# Antibody mutations at a helical site on a bacterial VOC family protein

A methionine projecting from a helix marked this site on the target, a bacterial VOC family protein. Nonpolar side chains lay beside it, with several glutamates around them. The binder was an antibody Fv, numbered here sequentially along each chain. All structures and binding effects were computed, and only experiments could confirm them.

Target sequence: MSDNPSPTPPSLGQIAITVADVATAKNFYQDVLGLAPLFDAGPNLSFLQTGEVRVMLTTPQGHGEPGKNSVLYFKVSPIAEAYMRMIAAGANAEREPGLTAKMPDHDLWMGFVRDPDGNLVGLMEEVRPSAAAET

Starting Fv: VH: EVQLQQSGPVLVKPGASVKISCKASGYTFTGYYMHWVRQSNGKSLEWIGRIKPGSGKTSYKHNFKDKASLTVDKSSSTAYMELHSLTSEDSAVYYCAREILEYWGQGTTLTVSS VL: QAVVTQESALTTSPGETVTLTCRSSTGAMTRRKLINWVQEKPDHLFTGLIAGVSYRLPGVPARFSGSLIGDKAALTITGAQTEDEAIYFCALLSDKRLVFGGGTKLTVL

Backbone model:
């Protein structure tokens, strides 16, 4: 009765964020956003951890430009307080958190800040019925 | 040290316009919304609107959308509020406040008198 | 549209614990509400205290704390001091618009 197993999808292992100044960007991602530092490889390369994904902060290598990176969405809880804490800590405000979608099994909340290079940084919270009881 | 320094008190006649300034220092001006708020009779606060200096994006309370115009000068880190068609009901103390209301200007007293 | 309601006045004594509340007409205060607590002292001295339900802003004395009590946001001063005599506002940002409560005058006798 069992079918052939589906192939294992590839998982995301590392993301590069192109920044103008690694020390400045590290302050944002480590100290404002709260990512765990891993190590530096000279003044132009720094690595941080978010869950199972490694974030590489790097100066341009001829192809990347500060402010033109993909938008990463980080899970936070509770999103309103995380947003306001980040704003107080120096994050550039872009869009305060709001209810973005009602999914079958949760409400999706999203907000946005910008990093020092103007890269858009998403904040998200998936609010489920058990978590909502904590009001 | 974050500071918001507002322009001095203003006395004008009904029907005039006035422009109130709020000079910011000690932080990256373009990174935060600036709110404008008024306090009448030393009592409740009334939100007027906000502006994001980096983009110029604004939002206004409904009853102020034709009364107030919010602008910025990024080179001088200064936010402005222009108030139009003033009446005695617009006499109040006007404040600028940074995005999460953590820092406020000292207030600008506006008196509209015939 | 939202109306934000606060006690008009409260009296406490130095060393006592006092709790101020903030209610919205549009629904319960939750951990996802964009609420702020602000203190007004004499001569128009406004200072932010709490951002969100419970995040104490840098430099704010530890005796100030924020929480939820039932459907309301609450500001608690644990061990009130005479310099805490002030007017306290809560503000709610909803649908890109900010709404202030009427303010609570706290007297410390």
């Amino acid at each position: 009765m069992s079918d052939n197993p589906s192939p294992t999808p590839p998982s995301l292992g590392q993301i590069a964020i192109t920044v103008a100044d690694v020390a400045t960007a590290k302050n944002f991602y480590q100290d404002v956003l709260g990512l765990a530092p891993l190590f530096d490889a000279g003044p132009n390369l720094s690595f941080l951890q978010t869950g199972e994904v490694r974030v590489m902060l790097t100066t341009p290598q001829g192809h990347g430009e500060p402010g033109k990176n993909s938008v990463l969405y980080f899970k936070v809880s509770p999103i309103a307080e995380a947003y306001m804490r980040m704003i107080a800590a120096g994050a550039n405000a872009e869009r305060e958190p709001g209810l973005t979608a009602k999914m079958p099994d949760h409400d999706l909340w999203m907000g946005f800040v910008r990093d020092p290079d103007g890269n858009l940084v998403g904040l998200m919270e998936e609010v489920r019925p058990s978590a909502a009881a904590e009001t | 040290e974050v500071q918001l320094q507002q322009s001095g008190p203003v006395l004008v006649k009904p029907g005039a316009s006035v422009k109130i300034s709020c000079k910011a220092s000690g932080y990256t001006f373009t990174g935060y919304y600036m709110h404008w708020v008024r306090q009448s009779n030393g009592k409740s606060l009334e939100w007027i609107g906000r502006i994001k200096p980096g983009s110029g994006k604004t939002s206004y309370k409904h009853n102020f959308k034709d009364k107030a115009s919010l602008t910025v000068d990024k080179s001088s880190s200064t936010a402005y509020m222009e108030l139009h068609s003033l009446t005695s009901e617009d006499s109040a103390v006007y404040y600028c406040a940074r995005e999460i209301l953590e820092y406020w200007g000292q207030g600008t007293t506006l008196t509209v008198s015939s | 549209q939202a109306v934000v309601t606060q006690e008009s006045a409260l009296t406490t004594s130095p060393g006592e614990t006092v709790t101020l509340t903030c209610r919205s007409s549009t629904g319960a205060m939750t951990r996802r509400k964009l609420i702020n607590w602000v203190q007004e002292k004499p001569d128009h001295l406004f200072t932010g205290l709490i951002a969100g339900v419970s995040y104490r802003l840098p430099g704010v004395p530890a005796r100030f704390s924020g929480s939820l009590i039932g459907d309301k946001a609450a500001l608690t001063i644990t061990g009130a001091q005479t310099e805490d005599e002030a007017i306290y506002f809560c503000a709610l940002l909803s649908d890109k618009r900010l709404v202030f409560g009427g303010g609570t005058k706290l007297t410390v006798l």

At the start, heavy-chain Ile100 and light-chain Leu34 and Ala51 surrounded that methionine, target Met84. Heavy-chain Arg50 formed a salt bridge with target Glu96, and light-chain Arg32 formed another with target Glu125.

## Step 1: Light-chain Arg31 and Arg32

Lysine in place of light-chain Arg31 was evaluated together with leucine in place of Arg32. This binder was predicted to bind more weakly than the starting design.

In CDR-L1, Arg31 had rested on target Pro78, and Arg32 had lain against target Trp109 and Val127 while pairing with Glu125. The variant sat differently, with its lysine grazing target Glu96 and its leucine on Ala93. That shift may explain the loss, which could not be assigned to either mutation.

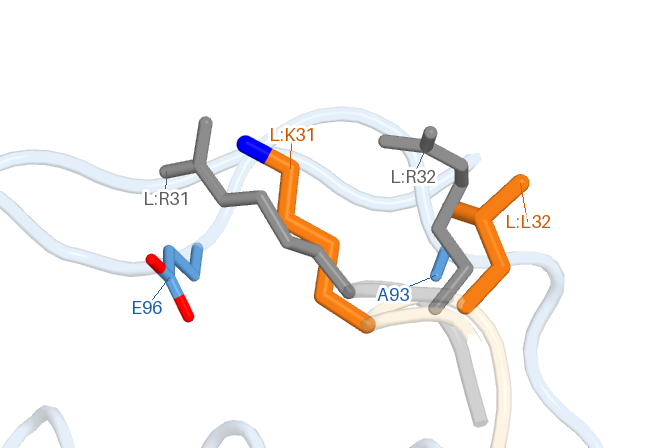
Lysine and leucine in place of light-chain Arg31 and Arg32 near target Ala93 and Glu96, with the old binder laid onto the new pose (old side chains gray, new orange, target blue). Each close-up shows one of several predicted models, with close polar atoms joined by dashes; a bond that most other predictions lack is treated as absent in the text.

## Step 2: Heavy-chain Glu99

The binder bearing phenylalanine in place of heavy-chain Glu99 was predicted to engage the target more tightly than the starting design did.

This CDR-H3 glutamate had hydrogen-bonded to target Tyr83. The ring instead packed against target Tyr83, Ile87, Ala93 and Glu96, while heavy-chain Tyr33 reached target Ala93 and heavy-chain Lys52 gained a hydrogen bond to target Asn92. This largely nonpolar patch, edged by an acid, probably suited a ring better than another negative charge. The mutation was carried forward.

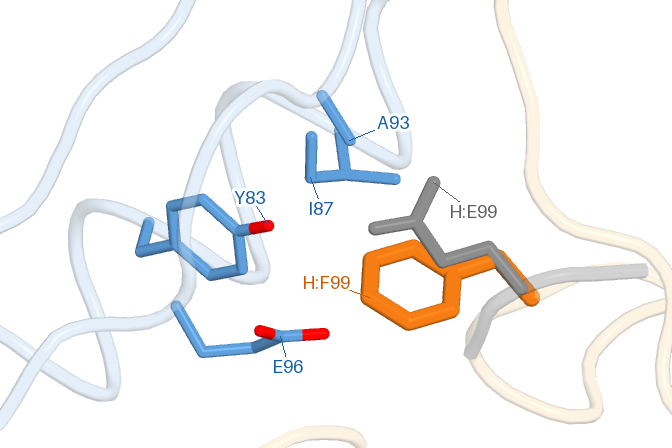
Phenylalanine in place of heavy-chain Glu99, with target Tyr83, Ile87, Ala93 and Glu96.

## Step 3: Light-chain Tyr55

With aspartate in place of light-chain Tyr55, the computed consequence for complex formation was a large loss against the best design so far.

The CDR-L2 tyrosine had leaned on target Arg85. Aspartate formed a salt bridge there but also came close to target Glu81, and contacts with target Gly90, Trp109 and Met84 were lost elsewhere. Charge repulsion and the missing ring plausibly outweighed the new pairing.

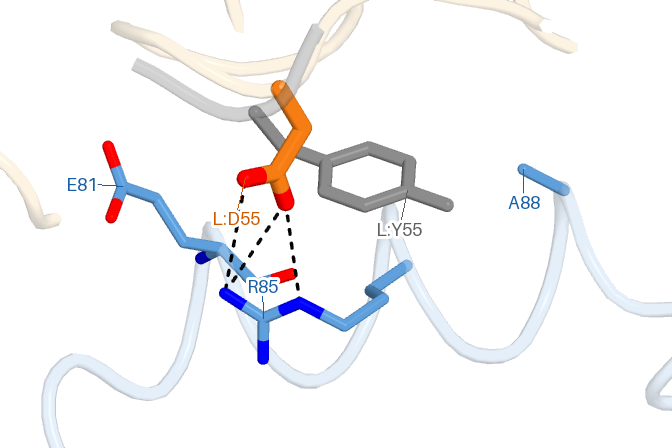
Aspartate in place of light-chain Tyr55, with target Glu81, Arg85 and Ala88.

## Step 4: Heavy-chain Arg50

For the variant with glutamate in place of heavy-chain Arg50, binding was expected to be far weaker than that of the best design so far.

The salt bridge from CDR-H2 to target Glu96 disappeared, and the glutamate found no stable partner. Heavy-chain Phe99 lost target Ile87 and Glu96, while heavy-chain Lys52 traded its bond to target Asn92 for a salt bridge with Glu94. This acidic stretch appeared to need a positive charge opposite it.

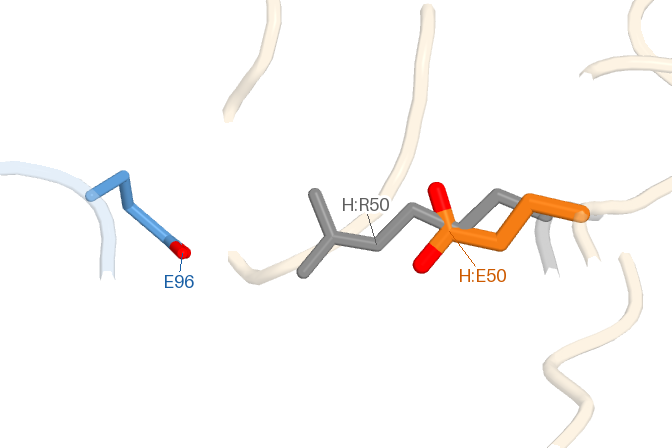
Glutamate in place of heavy-chain Arg50, with target Glu96.

## Step 5: Light-chain Tyr55

The variant with arginine in place of light-chain Tyr55 bound much worse, by prediction, than the best design so far.

Arginine still lay against target Arg85, bringing like charges together. Light-chain Lys96 gained a backbone hydrogen bond to target Glu96, but packing contacts with target Glu96, Trp109 and Met84 were lost. Since both charges had fared badly, the position seemed to prefer a neutral side chain.

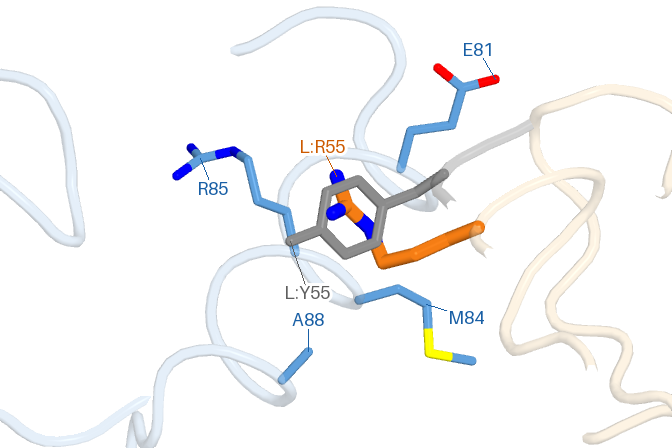
Arginine in place of light-chain Tyr55, with target Glu81, Met84, Arg85 and Ala88.

## Step 6: Heavy-chain Ile100 and light-chain Leu34

Valine in place of heavy-chain Ile100 was evaluated with tryptophan in place of light-chain Leu34. This binder was predicted to bind far more weakly than the best design so far.

Ile100 had covered target Met84, Ile87 and Ala88, and Leu34 had met target Ala80, Met84, Glu96 and Pro97. The variant could not be placed reliably, leaving its contacts unknown. Shrinking one neighbor of the methionine while enlarging another may have spoiled the fit.

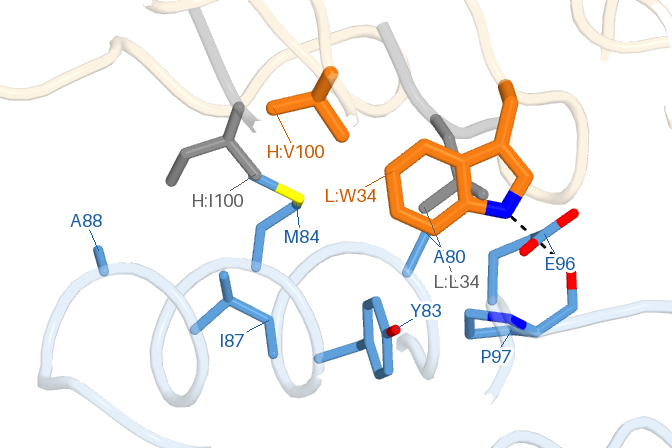
Valine in place of heavy-chain Ile100 and tryptophan in place of light-chain Leu34, with target Ala80, Met84, Ile87 and Pro97.

## Step 7: Light-chain Arg31 and Arg32

The binder bearing glycine in place of light-chain Arg31 and tyrosine in place of Arg32 was modelled as engaging less tightly than the best design so far.

Glycine only brushed target Pro78 through Glu81. Tyrosine kept the packing on target Trp109 and Val127 without the Glu125 salt bridge. Elsewhere, light-chain Tyr55 reached target Ala88, and heavy-chain Tyr32 lost a hydrogen bond to target Gly90. Reduced packing or a looser loop may have contributed, but the mutations were not tested separately.

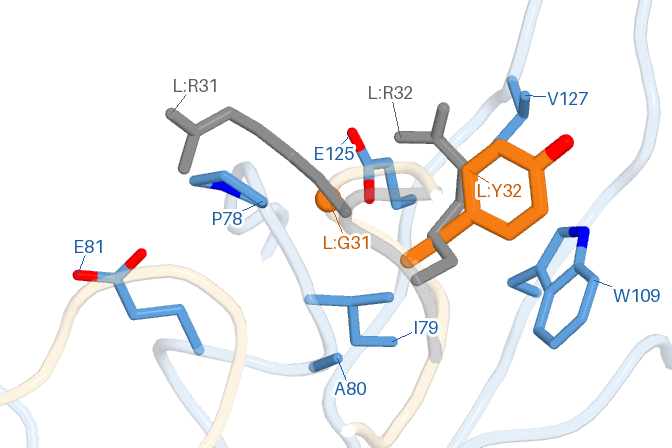
Glycine and tyrosine in place of light-chain Arg31 and Arg32, with target Pro78, Trp109, Glu125 and Val127.

## Step 8: Light-chain Ala51

Isoleucine in place of light-chain Ala51 brought a predicted loss in complex formation relative to the best design so far.

Both side chains touched target Met84 from this framework position, so the contacts did not explain the result. There may have been little room for a larger, branched residue.

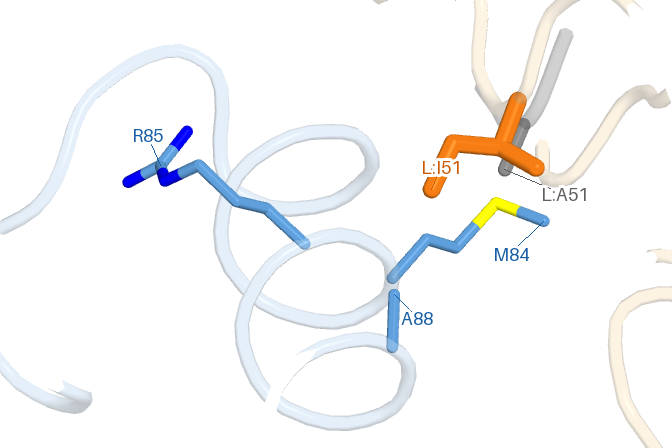
Isoleucine in place of light-chain Ala51, with target Met84, Arg85 and Ala88.

## Step 9: Light-chain Gly52

With aspartate in place of light-chain Gly52, binding was expected to be much weaker than that of the best design so far.

The CDR-L2 glycine had made only glancing contact with target Met84, and no dependable pose emerged for the variant. Aspartate may have crowded the helix or forced a charge against the nonpolar methionine.

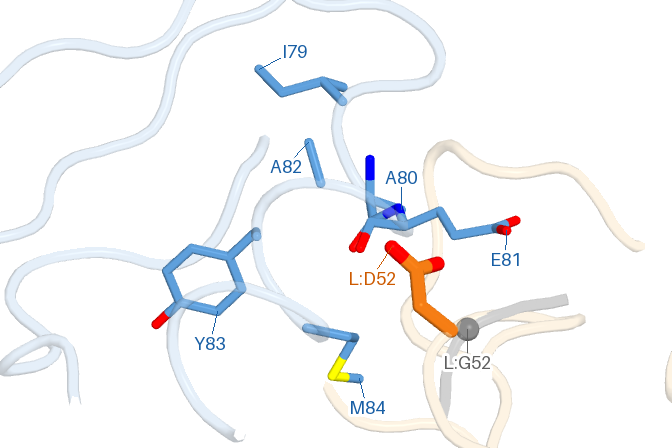
Aspartate in place of light-chain Gly52, laid onto the earlier design's pose, with target Ile79 through Met84.

## Step 10: Heavy-chain Ile100

The variant with arginine in place of heavy-chain Ile100 was predicted to bind far worse than the best design so far.

Isoleucine had fitted against target Met84, Ile87 and Ala88, whereas the variant's placement was uncertain. A long, charged side chain was probably a poor match for that hydrophobic helix face.

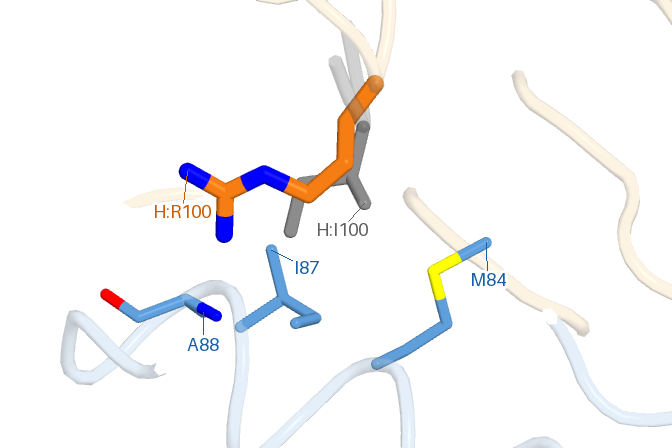
Arginine in place of heavy-chain Ile100, with target Met84, Ile87 and Ala88.

## Step 11: Light-chain Ser54 and Tyr55

Lysine in place of light-chain Ser54 was evaluated alongside leucine in place of Tyr55. Computed binding was weaker than for the best design so far.

Serine's hydrogen bonds to target Glu81 gave way to a faint contact from lysine, while leucine kept target Arg85 and added Met84. New hydrogen bonds reached target Glu94 and Glu96, but heavy-chain Phe99 lost its packing on the latter. Losing the serine's bonds may have mattered, although neither mutation was isolated.

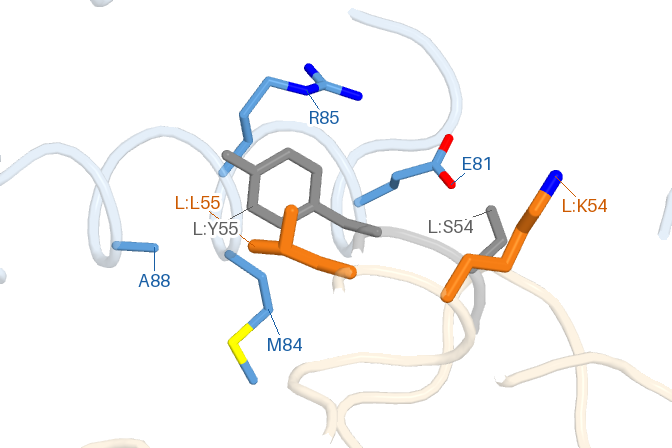
Lysine and leucine in place of light-chain Ser54 and Tyr55, with target Glu81, Met84 and Arg85.

## Step 12: Heavy-chain Gly31 and Tyr32

The binder bearing asparagine in place of heavy-chain Gly31 and histidine in place of Tyr32 was predicted to engage more tightly than the best design so far.

In CDR-H1, glycine had only skimmed target Ala91 through Ala93. Asparagine packed against target Ala91 and Asn92, hydrogen-bonded to the Gly90 backbone and made a backbone-to-backbone bond with Ala93. Histidine retained tyrosine's packing on target Ile87 and Gly90 without its hydrogen bonds. Heavy-chain Lys52 also settled against target Ala93, while light-chain Arg31 lost target Thr135.

A closer fit to the target loop probably helped, with the credit belonging to the pair. Both mutations were carried forward.

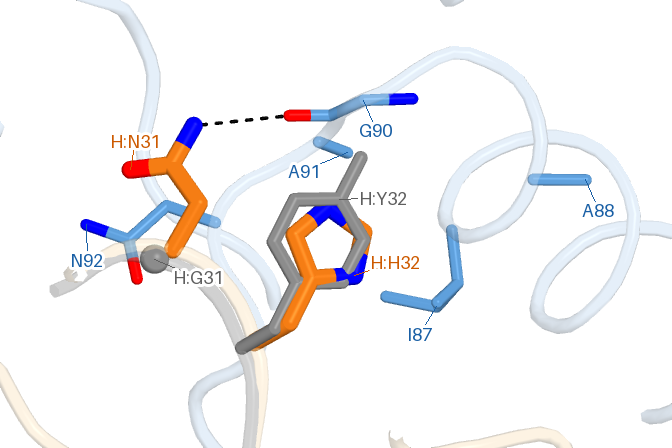
Asparagine and histidine in place of heavy-chain Gly31 and Tyr32, with target Ile87, Gly90, Ala91 and Asn92.

## Step 13: Heavy-chain Lys57 and light-chain Arg32

Glutamate in place of heavy-chain Lys57, with leucine in place of light-chain Arg32, made little predicted difference to complex formation compared with the best design so far.

Neither residue at position 57, in CDR-H2, held a steady target contact. Leucine preserved the packing on target Trp109 and Val127 but gave up the Glu125 salt bridge, and heavy-chain packing contacts with target Ala91 and Ala93 were lost. The bridge therefore seemed dispensable in this combination. Neither mutation was kept.

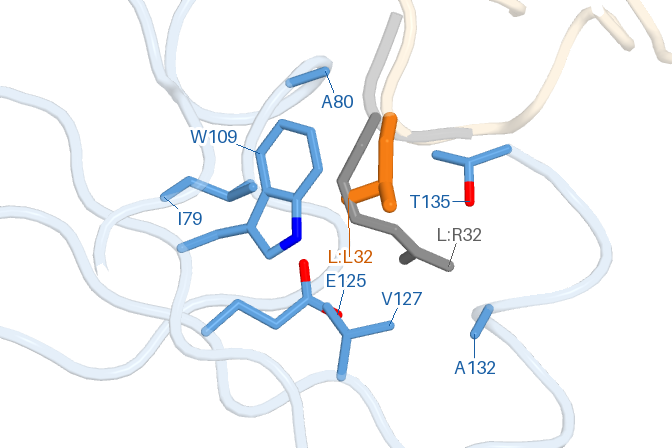
Leucine in place of light-chain Arg32, with target Trp109, Glu125 and Val127.

## Step 14: Light-chain Arg31

For lysine in place of light-chain Arg31, binding was expected to be on par with that of the best design so far.

Lysine kept the positive charge and the contact with target Pro78, adding Thr135, but was not adopted. Both mutations from step 1 had now been tolerated apart, suggesting that the earlier loss depended on their combination or on the design that carried them.

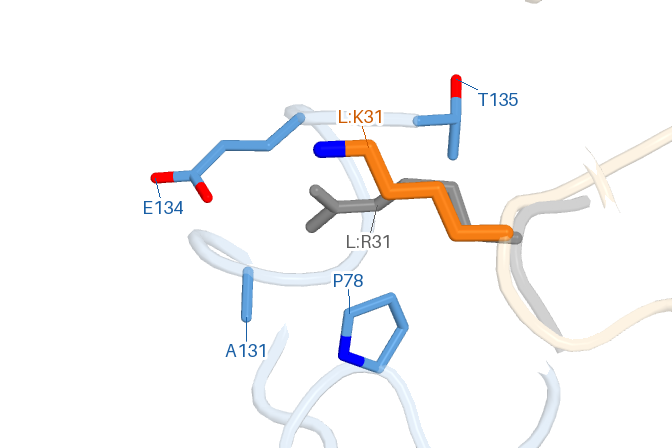
Lysine in place of light-chain Arg31, with target Pro78 and Thr135.

## Step 15: Light-chain Leu34

The variant with proline in place of light-chain Leu34 bound worse, as modelled, than the best design so far.

Leucine had spanned target Ala80, Met84, Glu96 and Pro97, whereas proline reached only Met84. Heavy-chain Asn31 and Lys52 also lost packing on target Ala91 and Ala93, respectively. Proline was probably too short, and its constrained backbone may have altered CDR-L1.

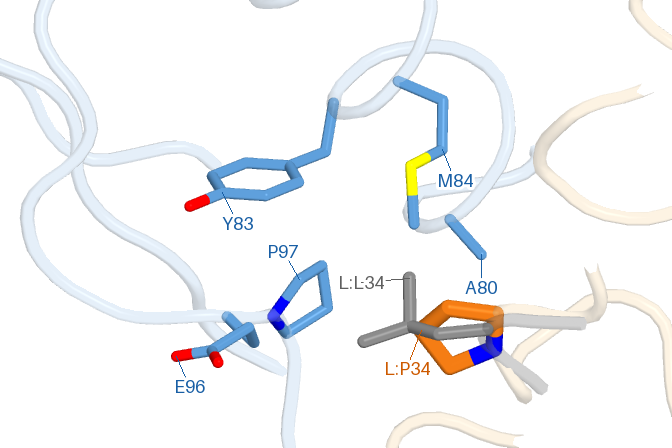
Proline in place of light-chain Leu34, with target Ala80, Met84, Glu96 and Pro97.

## The resulting design and the target's preferences

The best design overall came from step 12 and carried asparagine, histidine and phenylalanine in place of heavy-chain Gly31, Tyr32 and Glu99. It was predicted to bind better than the start, with moderate confidence in its modelled interface.

Final Fv: VH: EVQLQQSGPVLVKPGASVKISCKASGYTFTNHYMHWVRQSNGKSLEWIGRIKPGSGKTSYKHNFKDKASLTVDKSSSTAYMELHSLTSEDSAVYYCARFILEYWGQGTTLTVSS VL: QAVVTQESALTTSPGETVTLTCRSSTGAMTRRKLINWVQEKPDHLFTGLIAGVSYRLPGVPARFSGSLIGDKAALTITGAQTEDEAIYFCALLSDKRLVFGGGTKLTVL

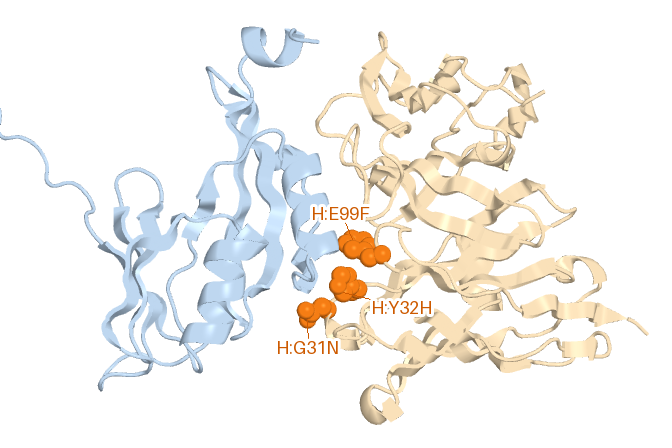
The whole final complex, with the target pale blue, the binder pale orange and side chains that differ from the start as orange spheres.

The predictions favored a nonpolar center, with an aromatic ring at heavy-chain 99 against target Tyr83 and Ile87, and heavy-chain Ile100 and light-chain Leu34 flanking target Met84. Around it, they favored positive heavy-chain Arg50 opposite target Glu96, the heavy-chain Asn31 and His32 pair along the target's Gly90 loop, and neutral light-chain Tyr55 on target Arg85, beside light-chain Ser54 bonded to target Glu81. Light-chain 31 and 32 were more forgiving, although changing both together lowered predicted binding each time.

The changes they disfavored were larger side chains at light-chain 51 and 52, either charge at light-chain 55, proline at light-chain 34, an acid at heavy-chain 50, arginine at heavy-chain 100, and resizing heavy-chain 100 and light-chain 34 together.